# A two-helix minibinder against a probable Fe(2+)-trafficking protein

Let's begin with the surface our binder covers: a stretch of helices and loops, mixing aromatic, aliphatic and charged side chains, on the probable Fe(2+)-trafficking protein of Koribacter versatilis.

Here is the target: MAHMVKCVKLGREAEGLEEPPFDSELGQKIYNNVSAEAWRGWTEHQKMLLNEYRLQPWKKEHQEFLVQQMEAYFFGEGSEAPKEFVPPSH

And here is our 69-residue starting minibinder: PSPRERRRRVRLATRLARTIFASRAVQKEEDRPEGPSGRERRRMRRREARLEAAIKALLRALDALDALD

Structure prediction before any mutation:
């Protein structure tokens, strides 16, 4: 049945994912703390990152970048542009 | 975009994220101290190639949906 979570991104209780998105500690953390609605928001953000930075997500460095961005998106204090490619002032 | 197209895009994007993590796990296993044997290394290379191909196919599918926007 529906799995309810206190969604950290939305700041309220909402319907969670039916299963963890992937098999890792981060996947479990998302399953426990991120709603289906917030996950859909990430899918839009992922698209933007892929296009803007012309990522090749089969490459190790680009995979690590995407993981870092996902962690910031859900669990950071805001979604920010990648700091490696942007001056200290934004 | 229609509700069906949005749901398909979410499903493909979710599968992309999952496939990226699977690829990452294989690449981390290659970095272990002992390293793989010759036979094991070939098996891992084939798995990496399949994962790379799957990632590329998912990107093309997402691009096709984005073109409908």
């Amino acid at each position: 049945m529906a799995h309810m979570v206190k969604c950290v991104k939305l700041g309220r209780e909402a319907e969670g994912l039916e299963e963890p998105p992937f098999d890792s500690e981060l996947g479990q953390k998302i399953y426990n703390n991120v709603s289906a609605e917030a996950w859909r928001g990430w899918t839009e953000h992922q698209k933007m990152l892929l296009n803007e930075y012309r990522l090749q997500p089969w490459k190790k460095e680009h995979q690590e970048f995407l993981v870092q961005q996902m962690e910031a998106y859900f669990f950071g204090e805001g979604s920010e542009a990648p700091k490696e490619f942007v001056p200290p002032s934004h | 975009p229609s509700p069906r197209e949005r749901r398909r895009r979410v499903r493909l994007a979710t599968r992309l994220a999952r496939t990226i993590f699977a690829s990452r796990a294989v690449q981390k296993e290659e970095d272990r101290p002992e390293g793989p044997s010759g036979r094991e290394r070939r098996r891992m290379r084939r798995r990496e190639a399949r994962l790379e191909a799957a990632i590329k196919a998912l990107l093309r599918a997402l691009d096709a949906l984005d073109a409908l926007d």

However plausible they look, all structures and binding outcomes here are computed, not measured. Each round compares a variant with the best design so far, the incumbent.

## 1. F21->M

Set against the starting design, F21->M is a stronger predicted binder. In the binder's first helix, phenylalanine rests against target F22, L26 and V67. Methionine keeps F22 and V67, and binder R18 now also leans on F22. A flexible chain may fit this hydrophobic patch better than a rigid ring. This variant becomes the incumbent.

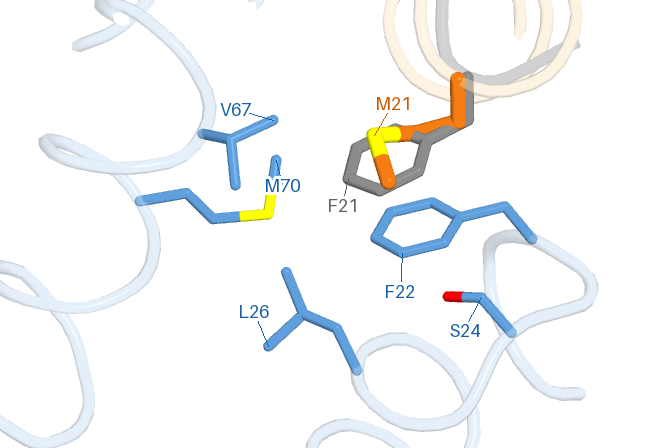
F21->M near target F22, L26 and V67, with the old side chain gray, the new one orange and target residues blue. Each close-up shows one of several predicted models, with close polar atoms joined by dashes; the text goes by what most predictions agree on, which may be fewer bonds.

## 2. T14->F/R24->V

For T14->F/R24->V, the predicted verdict is impaired binding. The new ring spreads over target W39, R40 and T43 but lacks threonine's hydrogen bond to W39. Valine touches target Q63, giving up arginine's salt bridge to E64 and contact with V67. Either lost polar link could be responsible.

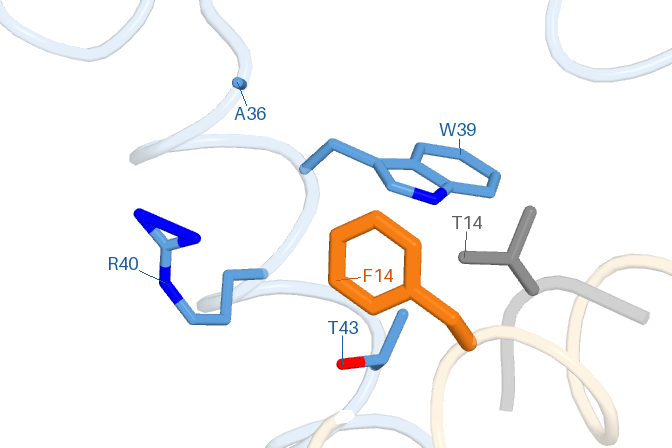
T14->F beside target W39, R40 and T43.

## 3. V10->A/Q27->I

Modelled binding after V10->A/Q27->I moves sharply downward. Alanine hardly reaches target R40, where valine sat. Isoleucine stays against target K60 but cannot make glutamine's hydrogen bonds to the backbone of W58 and K60. We cannot separate the two effects here.

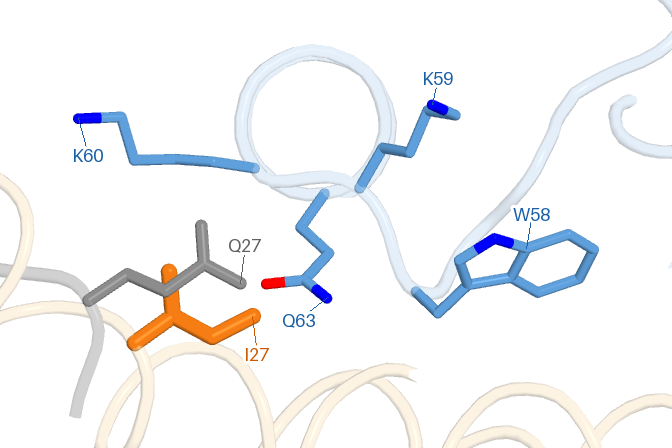
Q27->I beside target W58, K60 and Q63.

## 4. Q27->S/K56->Y

The Q27->S/K56->Y variant is expected to bind less strongly. Serine hydrogen-bonds to target K60 but no longer to the W58 backbone, while tyrosine, on the binder's second helix, lies against W58 as lysine did. Binder D31 also loses its salt bridge to K60, so a thinner polar network may be the cost.

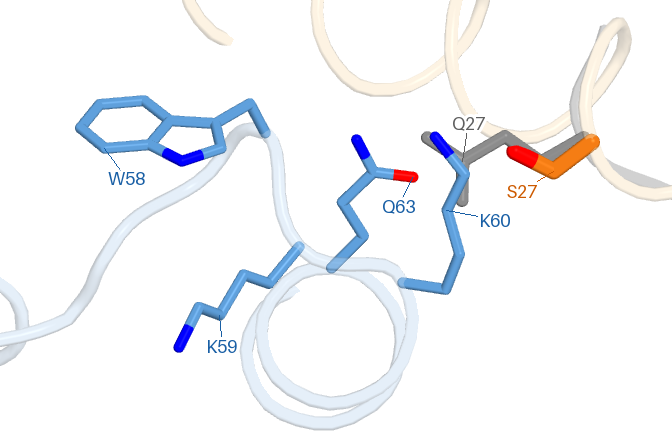
Q27->S beside target W58, K60 and Q63.

## 5. A17->L/R24->L

Against the incumbent, A17->L/R24->L is a far weaker predicted binder. The binder sits differently: its residue 17 moves from target W39 to P57, and residue 24 leaves E64 and V67 to graze L50. Perhaps leucine is too bulky beside W39, though the salt bridge to E64 disappears too.

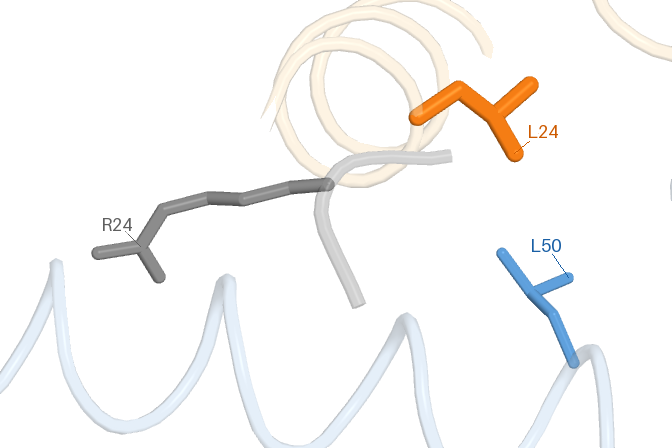
R24->L near target L50, with the old binder laid onto the new pose.

## 6. M21->F/L62->D

The computed verdict on M21->F/L62->D is an impaired binder. Phenylalanine touches target F22, L26, V67 and M70, and aspartate forms a salt bridge with target K47, which leucine only brushed. Meanwhile binder R18 leaves target F22, and binder L59 leaves target L50. The result agrees with round 1, though the aspartate may contribute.

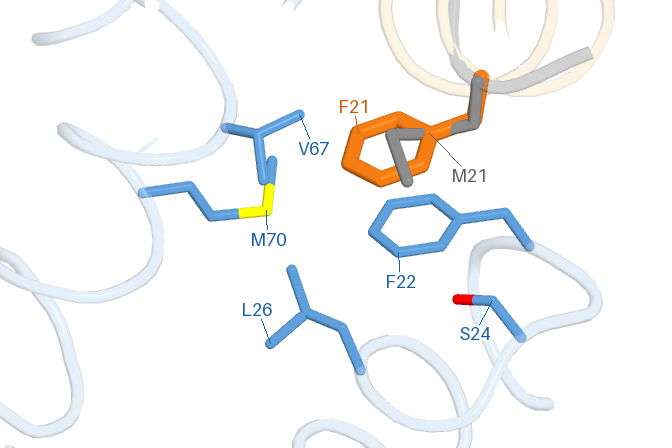
M21->F among target F22, L26, V67 and M70.

## 7. R18->I/Q27->M

After R18->I/Q27->M, predicted binding falls steeply. In the incumbent, arginine lies against target F22 and glutamine bonds to the backbone of target W58 and K60. Both replacements are nonpolar, but the variant cannot be placed reliably, so we have no new contacts to explain the drop.

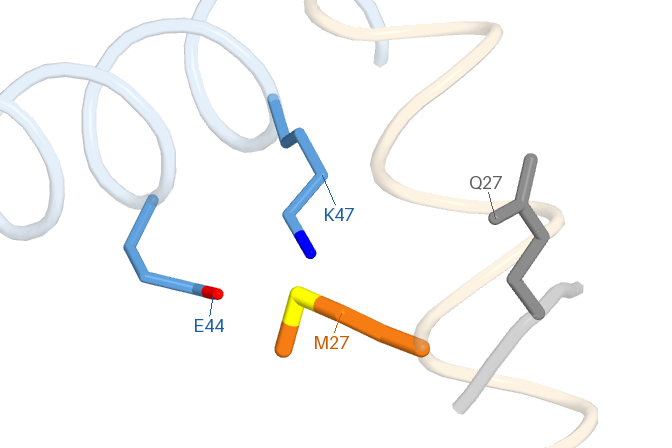
Q27->M near target E44 and K47, with the old binder laid onto the new pose.

## 8. E52->M

The E52->M variant is predicted to bind about as strongly. Both side chains reach from the second helix to target W58, suggesting that this contact does not need a charge. We keep the incumbent.

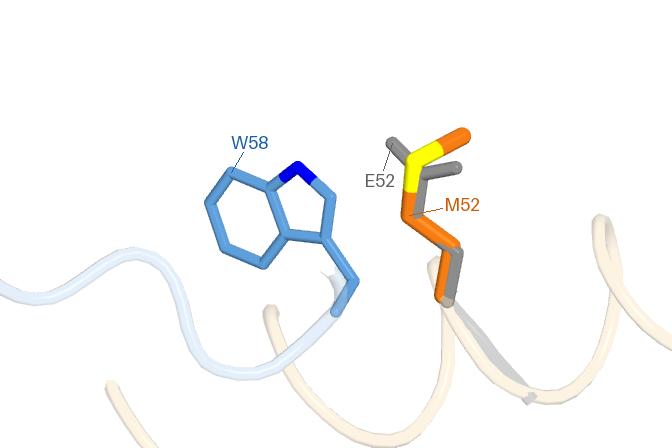
E52->M beside target W58.

## 9. L16->H

Compared with the incumbent, L16->H is a much weaker binder in the model. Leucine only skims target Q46 and L50, yet with histidine no trustworthy arrangement emerges. The contacts don't explain this; possibly leucine supports the binder's own fold.

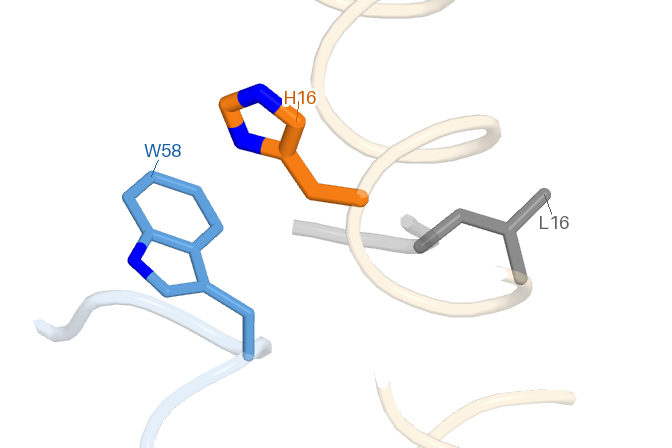
L16->H near target W58, with the old binder laid onto the new pose.

## 10. Q27->T

For Q27->T, the modelled verdict is impaired binding. Threonine still touches target K60, but the backbone hydrogen bonds to W58 and K60 are gone, and binder E30 replaces D31 as K60's salt-bridge partner. In this incumbent, at least, glutamine's longer polar reach seems useful.

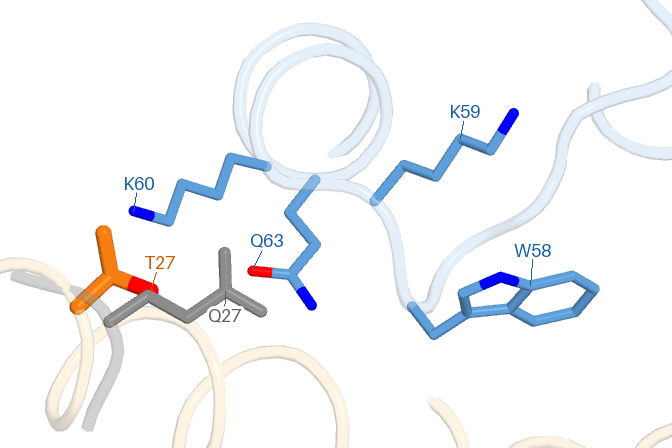
Q27->T beside target W58, K60 and Q63.

## 11. R24->V/D66->W

Computed binding moves downward with R24->V/D66->W. Valine scarcely meets target Q63 and V67 and cannot pair with E64. Tryptophan covers target K47 and L50, while binder D69 takes over the salt bridge to K47. Every variant lacking binder R24 has fared worse, which hints at its value, although each carries a second substitution.

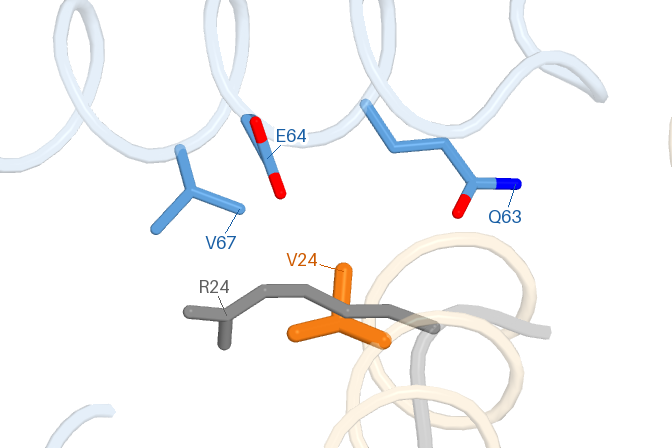
R24->V beside target Q63, E64 and V67.

## 12. T14->D

The T14->D variant is expected to bind more strongly. Aspartate keeps the hydrogen bond to target W39 without threonine's packing, and a carboxylate is a good partner for an indole NH. Binder R18, I20 and M21 also gain contact with target P21, L66 and M70, respectively, while some other contacts lapse. A better hydrogen bond or a resettled helix could explain the gain, and we carry D14 forward.

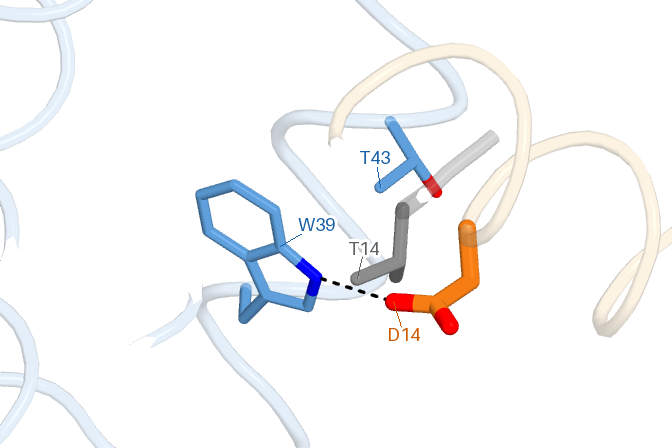
T14->D beside target W39 and T43.

## 13. A13->L/E30->L

Set against the new incumbent, A13->L/E30->L is a stronger predicted binder. Where alanine meets only target T43, leucine extends to E44 and K47, plausibly along their nonpolar stems. Binder position 30 has no lasting target contact before or after. That points toward L13 without isolating it, and both substitutions go forward.

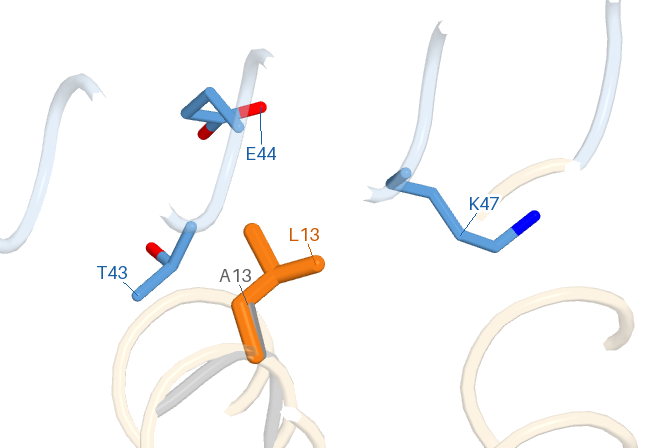
A13->L beside target T43, E44 and K47.

## 14. D31->E

The predicted verdict on D31->E is an equivalent binder. Glutamate keeps the salt bridge to target K60 and also rests against it, as binder Q27 stops doing so. Either acid appears to serve, and D31 stays.

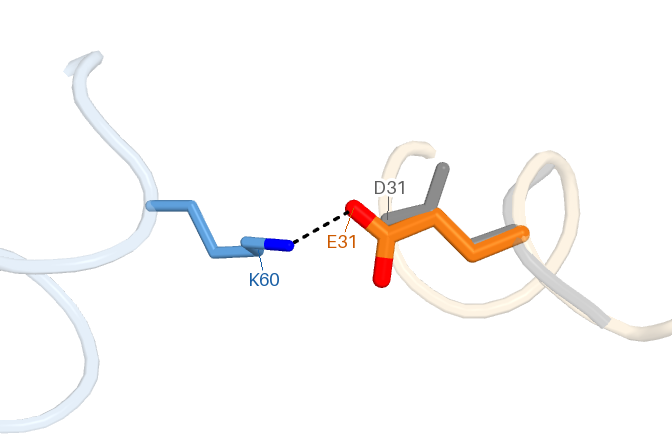
D31->E beside target K60.

## 15. V26->L/P33->E

With V26->L/P33->E, modelled binding hardly moves. Neither position, one in the binder's first helix and one in its loop, engages the target steadily in either form. Binder E52 gains a hydrogen bond to target W58 without evident benefit, so the incumbent stands.

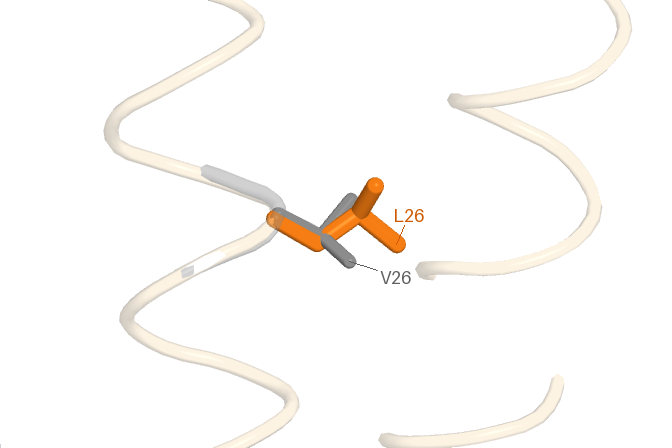
V26->L, with no target residue close enough to draw.

## 16. Q27->I

On its own, Q27->I is expected to bind about as strongly as the incumbent. Isoleucine keeps contact with target K60 and loses the hydrogen bond to the W58 backbone, so that bond seems dispensable here. The steep fall in round 3 may therefore reflect V10->A, or the different incumbent. We keep Q27.

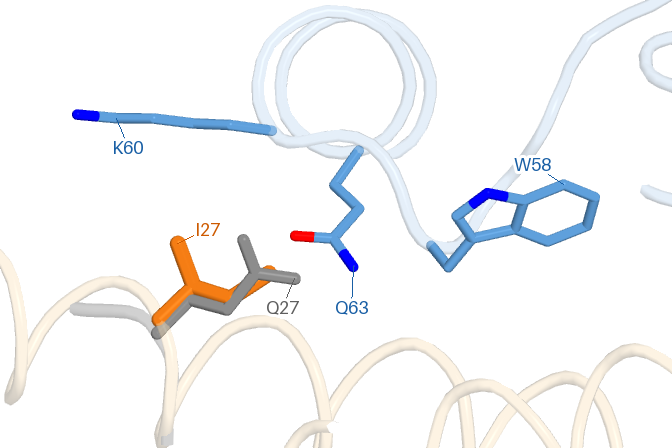
Q27->I beside target W58, K60 and Q63.

## What this target wants

Our best design overall comes from round 13: PSPRERRRRVRLLDRLARTIMASRAVQKELDRPEGPSGRERRRMRRREARLEAAIKALLRALDALDALD

It carries A13->L/T14->D/F21->M/E30->L and is predicted to bind far better than the start, with a confidently modelled interface.

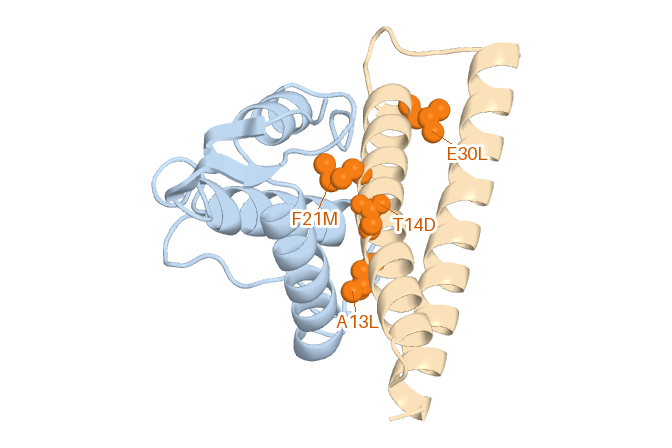
The final complex, target pale blue and binder pale orange, with side chains that differ from the start as orange spheres.

The predictions favor a first helix that carries most of the interface. They prefer methionine at binder position 21 against target F22, V67 and M70, aspartate at 14 for target W39, and probably leucine at 13 along target T43, E44 and K47. On the less direct evidence of paired substitutions, they also favor keeping binder V10 against target R40, small A17 against target W39, and R18 and R24 opposite target E19 and E64.

Near target K60, either acid suits binder position 31, and glutamine is the safest choice at 27, although isoleucine matches it in the best design. The second helix covers target P57, W58 and K47, with nonpolar I55, L59 and L62 among its contacts, and accepts glutamate or methionine at 52.

Finally, the predictions argue against histidine at binder position 16, phenylalanine at 21 and, more tentatively, bulky side chains at 14 or 17, short polar ones at 27, and nonpolar replacements for the arginines at 18 and 24.